# Design review: a nanobody against an Actinomycetes nitroreductase

The nanobody covered a patch of this Actinomycetes nitroreductase where a helix, bearing both hydrophobic and charged side chains, lay beside largely nonpolar strands and their neighbouring loops.

Target sequence: MGNVDFSERARSRYPGGRPTEEALGIQRRFMRVIERGLAPFAIVLETRGRTSGATRRVPLVMVRRRGIRYVVSMLGPDVGWVRNVHAADGRAAIIRRRREEVVLSEVPVPERPPILRRYLLIALGARPHMKVHWNSPLRDFERVAGDYPVFRVDRATP

Starting nanobody: QVQLVESGGGLVQAGGSLRLSCAASGSLLRFNEVGWYRQAPGKQREVVATSLFRGFTDYADSVKGRFTISRDNDKNTVDLQMNNLKPEDTADYYCRAIRFSFEPGFYSYWGQGTQVTVSS

Predicted complex (target, then binder):
């Protein structure tokens, strides 16, 4: 029995929706690559902790569709960065070589399916965690769209 | 799916050298990190050296200057040259390939391991 159960192994590293110390170490190494602009489709999302006020950083895939930028929570709404974004009324920053202040606006559920399908096309590690295949028809995405928050990313105006 | 097969472990005197090699059954290009981990008796597994996307490398402080990782994406190999070996380098060494998917993380493949024993 090799190590072929990718979905179960991937999920075991995020008990209760929080990364293990191993996952955090891997994330930190990869965030250094993202911050140097060396990882296509990737950004570091910076939020403020809702109780501590401490800066939090997570690596995310950012997809573009029809000129609009989006990020997705493939673990659902009960993750730290989503809760921090809601508590800050959508205020956050994205980092890729430079830091850009942004506002994240949650996309209504009916509008999510084409964004989620495009997300799965490029977010290869998300595939074991989601209940649809990247080449599934949009109607399959409609069935699961409520499970995965999607945020539109706009530059923050002064 | 990929299989990872390590070779090159063994018994060596302190101050000596070994070269570990990891051969992959498929393309390593689909992985963001390929590298070497080790586990000494009674200790947790730790990262030793990694070759990350676009040639970025990272080393544990305890091996910097002594170990060199090299990755050959055409041959689908990742090697660890270990010089000036010390008894504290004694461990089981594992090859690992990781695909990072961002939140919620990653998945990976491990090799079966190769034992390195450094005698004083």
């Amino acid at each position: 029995m090799g190590n072929v159960d990718f979905s179960e192994r991937a999920r075991s590293r995020y008990p209760g929706g929080r990364p293990t110390e191993e996952a955090l170490g891997i994330q930190r190494r990869f965030m250094r690559v993202i911050e140097r602009g060396l990882a296509p489709f990737a950004i570091v999302l910076e939020t403020r902790g809702r109780t501590s006020g401490a800066t939090r950083r997570v690596p995310l895939v950012m997809v573009r569709r029809r000129g609009i930028r989006y990020v997705v929570s493939m673990l659902g709404p009960d993750v730290g960065w989503v809760r921090n974004v809601h508590a800050a009324d959508g205020r956050a920053a994205i980092i890729r070589r430079r830091r850009e202040e942004v506002v994240l606006s949650e996309v209504p559920v009916p509008e999510r399916p084409p964004i989620l399908r495009r997300y799965l096309l490029i977010a290869l590690g998300a595939r074991p965690h989601m209940k649809v295949h990247w080449n599934s028809p949009l109607r399959d995405f409609e069935r699961v769209a409520g499970d995965y928050p999607v945020f539109r990313v706009d530059r923050a105006t002064p | 799916q990929v299989q990872l097969v390590e070779s090159g472990g063994g018994l060596v005197q302190a101050g000596g050298s070994l070269r570990l090699s990891c051969a992959a059954s498929g393309s390593l290009l689909r992985f963001n990190e390929v590298g070497w981990y080790r586990q000494a008796p009674g200790k947790q597994r730790e990262v030793v050296a990694t070759s990350l996307f676009r040639g970025f490398t990272d080393y544990a402080d305890s091996v910097k200057g002594r170990f060199t990782i090299s990755r050959d994406n055409d041959k689908n190999t990742v090697d660890l040259q270990m010089n000036n070996l010390k008894p504290e380098d004694t461990a089981d060494y594992y090859c690992r390939a990781i695909r990072f998917s961002f939140e919620p993380g990653f998945y990976s493949y491990w090799g079966q391991g190769t034992q390195v024993t450094v005698s004083s």

Numbering is sequential along each chain and follows no antibody scheme. At the start, the binder's CDR1 and CDR2 met target R29, F30, R32 and V33 on the helix, while CDR3 reached from target I26 across to P59 and M74. Nothing was measured in a lab: every structure and outcome was a computed prediction.

## Trial 1: R96E and F102H

After R96E and F102H in CDR3, predicted affinity was lower than at the start. R96 had formed a salt bridge with target E22, though near target R13, and F102 had nestled among target F30, A42, P59, L60 and V61. The variant could not be placed reliably, so charge reversal and added polarity were only plausible causes. The starting design remained the current lead.

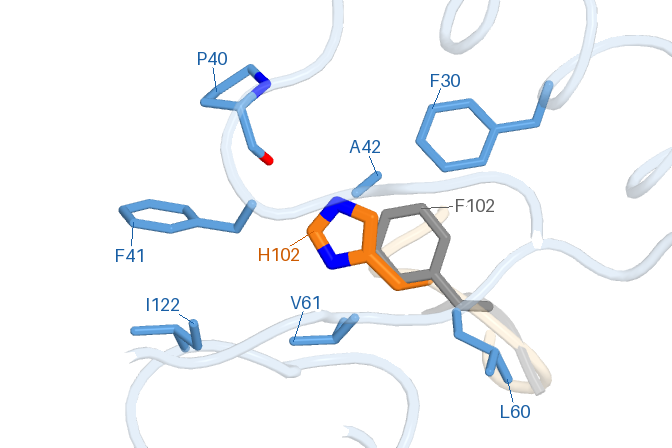
F102H beside target F30, A42, L60 and V61, with the old side chain gray, the new one orange and target residues blue. The close-ups each come from a single predicted structure, whose polar contacts are dashed; some don't hold up in repeat predictions, and the text doesn't count them.

## Trial 2: F56Y and F100D

For F56Y in CDR2 and F100D in CDR3, predicted binding was up. Y56 kept target V33 and R36 and added R32. F100 had lain against target I26, Q27, F30 and P59, whereas D100 hydrogen-bonded to the backbone of target G125. The pose shifted, bringing binder S101 onto target F30, which may have offset the lost ring. Both replacements were carried forward, their separate effects unknown.

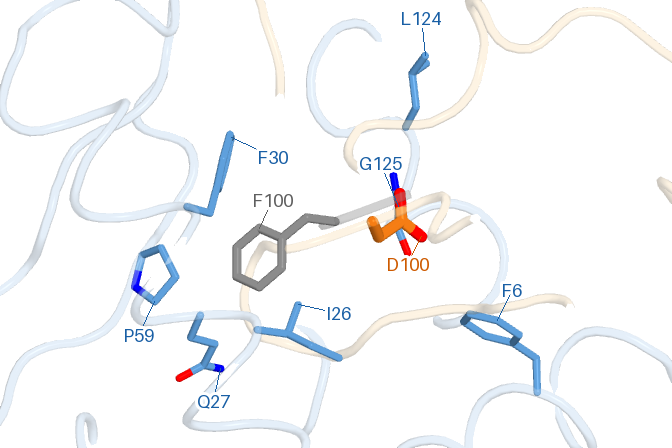
F100D with target I26, Q27, F30, P59 and G125.

## Trial 3: E103I and P104N

With E103I and P104N introduced in CDR3, modelled affinity fell. E103 had hydrogen-bonded to target W81 and the P59 backbone; in a shifted pose, I103 met target Q27, L60 and M74 instead. P104 had touched target M74, L75 and H129, while N104 kept L75 and bonded to target Y14. Isoleucine's side chain cannot accept a hydrogen bond, which may have contributed. Neither was kept.

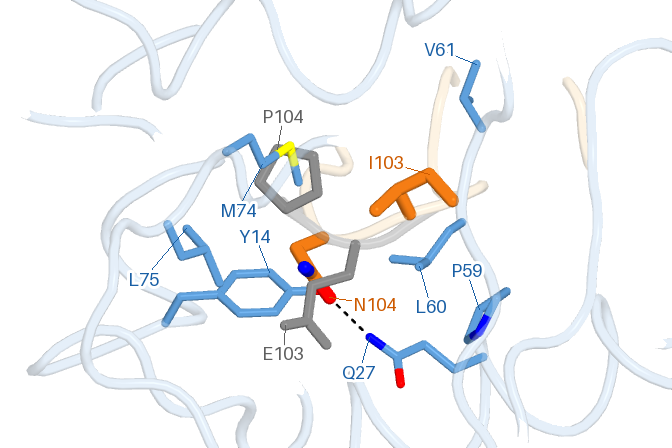
E103I and P104N with target Y14, Q27, P59, M74 and L75.

## Trial 4: L52G

After L52G in CDR2, predicted affinity was far lower. L52 had rested against target R29 and V33, and the variant yielded no dependable placement. Removing the side chain probably cost hydrophobic contact with the helix and may have loosened the loop. Leucine stayed.

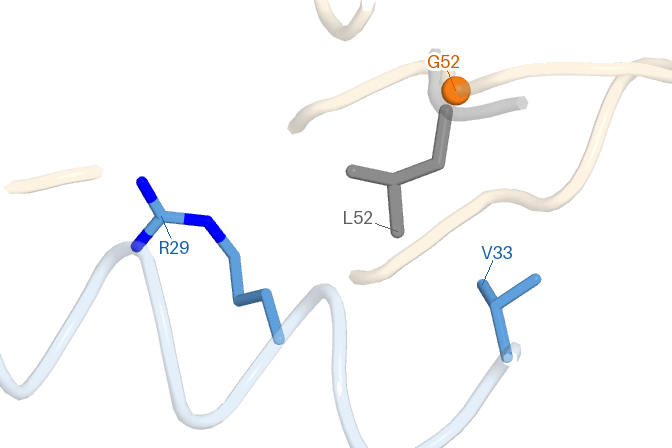
L52G near target R29 and V33, with the variant laid onto the earlier pose.

## Trial 5: S101A and G105L

The computed call for S101A and G105L in CDR3 was that binding went up. Position 101 touched target F30 before and after. G105 had only grazed target Y14 and H129, but L105 lay against target E22 and A23 in a shifted pose. Added nonpolar surface may have outweighed the loss of binder E103's backbone bond to target P59. The pair entered the current lead.

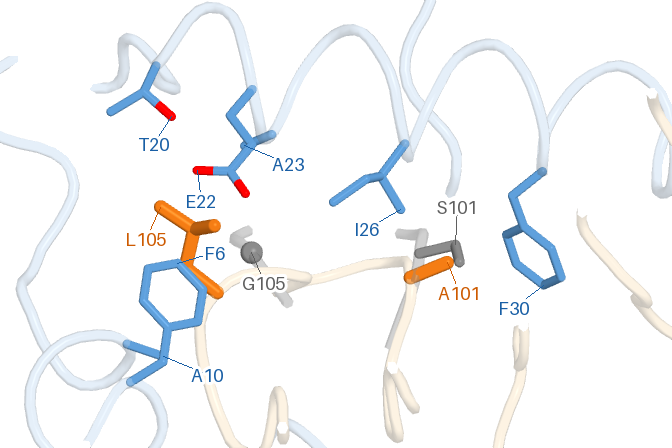
G105L and S101A with target E22, A23, I26 and F30, the old binder laid onto the new pose.

## Trial 6: E103F and L105F

With E103F and L105F in CDR3, expected affinity fell. E103 had hydrogen-bonded to target Y14 and touched M74 and H129; F103 moved to target Q27 and P59. Position 105 left target E22 and A23 for M74, L75, A126 and H129. As the pose shifted, the rings apparently failed to repay the lost hydrogen bonding. Both were dropped.

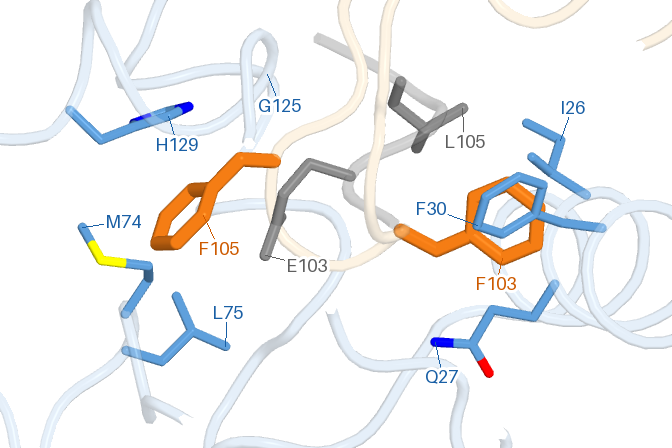
E103F and L105F with target Q27, M74, L75 and H129.

## Trial 7: P104D

After P104D in CDR3, predicted affinity was higher. Proline had sat against target A23, I26 and Q27, whereas aspartate made a backbone hydrogen bond to target S12. The pose shifted, and binder E103 regained its backbone pairing with target P59. Releasing proline's constraint may have let the loop settle better. D104 was carried forward.

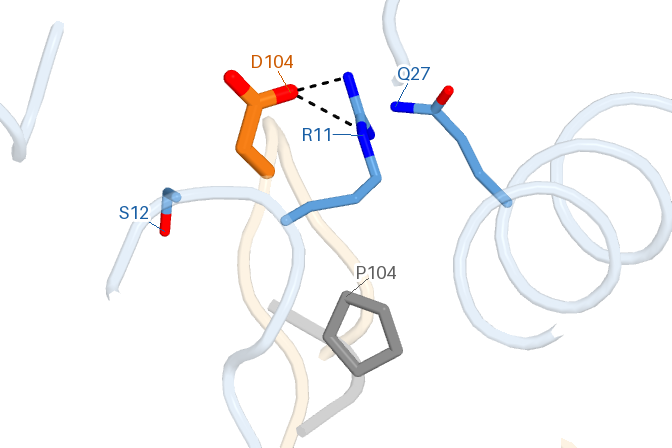
P104D with target R11, S12 and Q27, the old binder laid onto the new pose.

## Trial 8: D100Y and E103D

For D100Y and E103D in CDR3, computed binding was sharply down. Position 100 left target G125 for I26 and F30. D103 kept the bonds to the target P59 and M74 backbones but lost those to Q27 and W81, and binder N32 and F53 lost target F30. The tyrosine may have crowded the helix, or the aspartate may have been too short. The current lead stood.

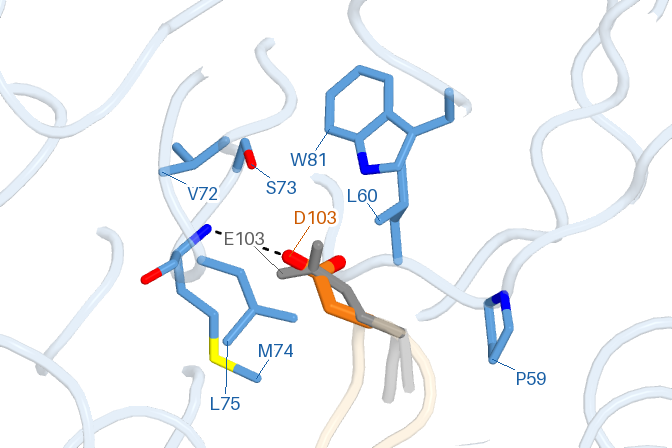
E103D with target P59, L60, M74, L75 and W81.

## Trial 9: F53S and A101L

With F53S in CDR2 and A101L in CDR3, modelled affinity fell. F53 had covered target F30, V33 and A39, while serine only brushed V33 and L38. L101 pressed on target I26 and F30, which alanine had scarcely reached, but apparently did not make up for the missing ring. Neither was retained.

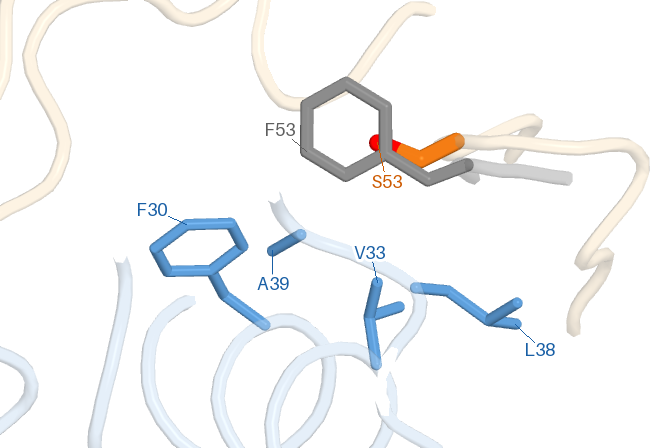
F53S with target F30, V33, L38 and A39.

## Trial 10: N32L

After N32L in CDR1, expected affinity was much lower. Leucine kept asparagine's contact with target F30 and added V33. However, binder F53 lost target F30 and A39, and binder Y56 lost target V33, suggesting that the new hydrophobe displaced useful neighbours. Asparagine stayed.

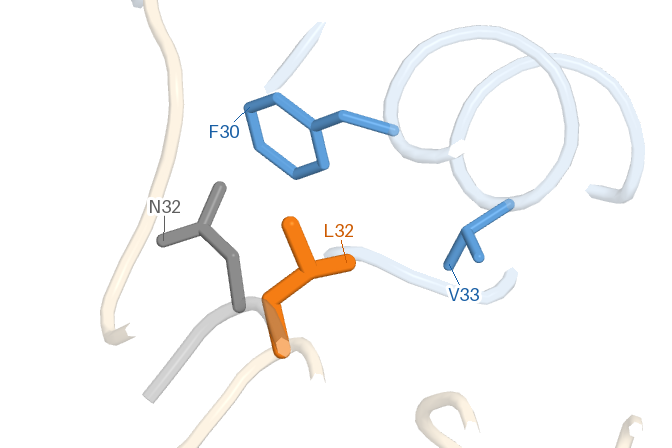
N32L with target F30 and V33.

## Trial 11: N32V and F106L

The prediction for N32V in CDR1 and F106L in CDR3 put binding far down. V32 still touched target F30, but binder F102 no longer did. L106 kept target I26, lost A23 and made a backbone bond to target Y14. A hydrophobe at binder position 32 may again have disturbed its neighbours, although F106L could also have been responsible. Both were discarded.

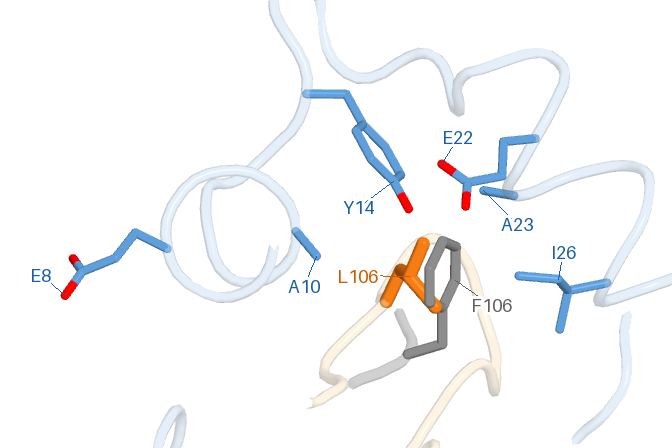
F106L with target Y14, E22, A23 and I26.

## Trial 12: D100N and S108V

With D100N and S108V introduced in CDR3, predicted affinity fell steeply. D100 had contacted target G125, and S108 had just skimmed target E8. No trustworthy pose emerged, and these sparse contacts did not explain so large a drop. The current lead was unchanged.

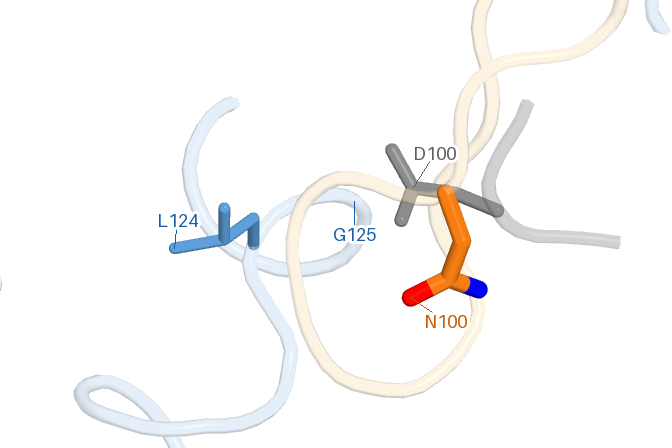
D100N near target L124 and G125, with the variant laid onto the earlier pose.

## Trial 13: Y56N and A101V

After Y56N in CDR2 and A101V in CDR3, computed affinity was far lower. Y56 had hydrogen-bonded to target R32 and lain along V33, R36 and L38; N56 offered only a bond to target R36. V101 engaged target I26, Q27 and F30 more fully than alanine, but the pose shifted and binder F53 lost target F30 and V33. Lost aromatic surface, added bulk or both could account for this. Neither was kept.

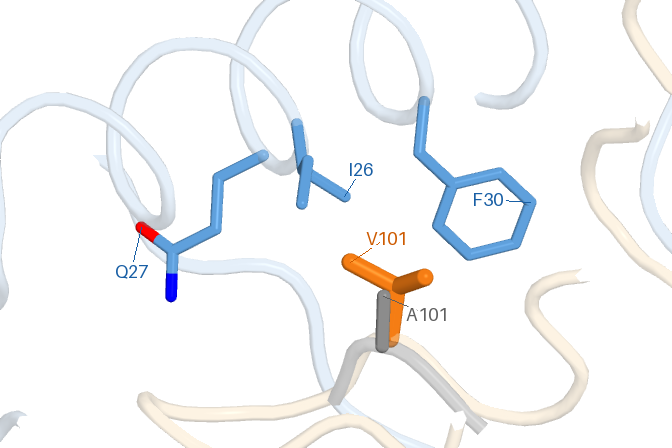
A101V with target I26, Q27 and F30.

## Trial 14: D104S

For D104S in CDR3, predicted binding was down. The backbone bond to target S12 disappeared, serine hardly reached target Q27, and binder Y107 lost target R9. Merely lacking proline therefore seemed insufficient; aspartate's charge may have suited this arginine-rich stretch of the target, though no salt bridge appeared. D104 stayed.

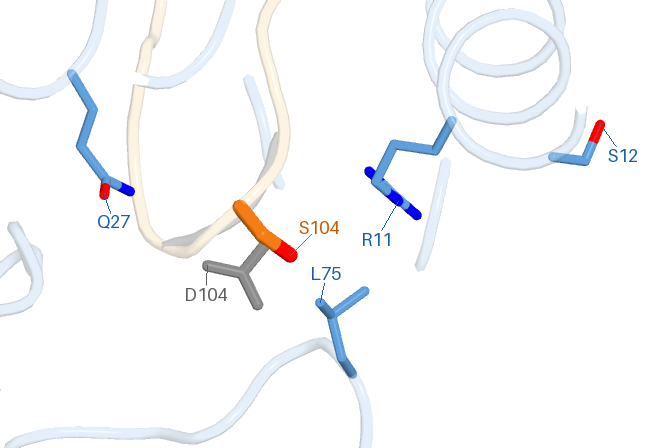
D104S with target R11, S12, Q27 and L75.

## Trial 15: E33D and F53L

With E33D in CDR1 and F53L in CDR2, modelled affinity fell sharply. E33 had formed a salt bridge with target R29, and F53 had covered target F30, V33 and A39. The variant's placement was uncertain, but the smaller side chains may have fallen short of those partners. Both were rejected.

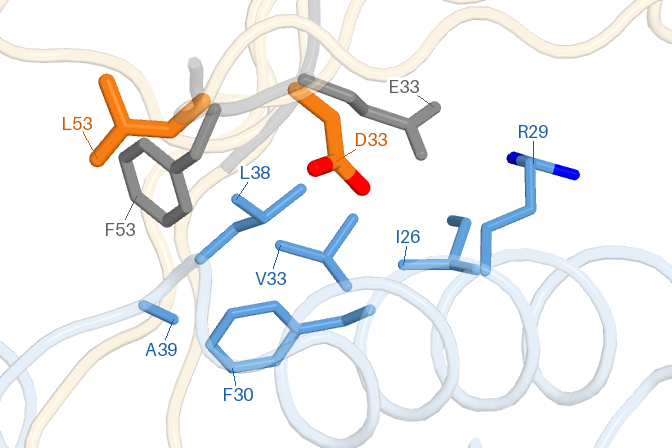
F53L and E33D with target R29, F30, V33 and A39, the variant laid onto the earlier pose.

## The design with F56Y, F100D, S101A, P104D and G105L

The best design came from trial 7. Its predicted binding was far better than the start's, and its interface was modelled with confidence.

Final sequence: QVQLVESGGGLVQAGGSLRLSCAASGSLLRFNEVGWYRQAPGKQREVVATSLFRGYTDYADSVKGRFTISRDNDKNTVDLQMNNLKPEDTADYYCRAIRDAFEDLFYSYWGQGTQVTVSS

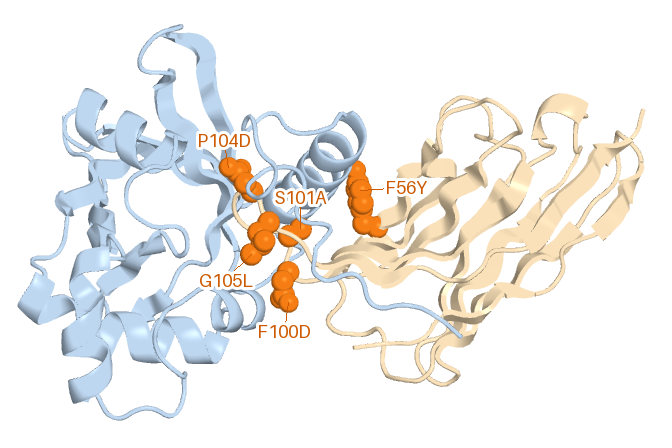
The whole final complex, with the target pale blue, the binder pale orange and side chains that differ from the start as orange spheres.

## What this target wants

Along the target helix, the predictions favored hydrophobic cover of F30 and V33 by binder L52, F53 and Y56, with a small polar N32 alongside. Salt bridges bordered this patch, joining binder E33, D58 and R96 to target R29, R32 and E22 respectively.

In CDR3, they favored aromatic F102 against the target strands, aromatic F106 on target A23 and I26, a small A101, and leucine at 105, finally beside target M74 and H129. They also favored acidic D100, E103 and D104, with glutamate long enough to reach target W81.

They disfavored hydrophobes at binder positions 32 and 103, glycine at 52, serine or proline in place of D104, and smaller side chains at 33, 53 and 56. Only positions 32, 52 and 104 were changed alone, so the other preferences rest on paired replacements or contacts. Above all, the predictions argued against adding bulk near target F30 at the expense of the binder rings already there.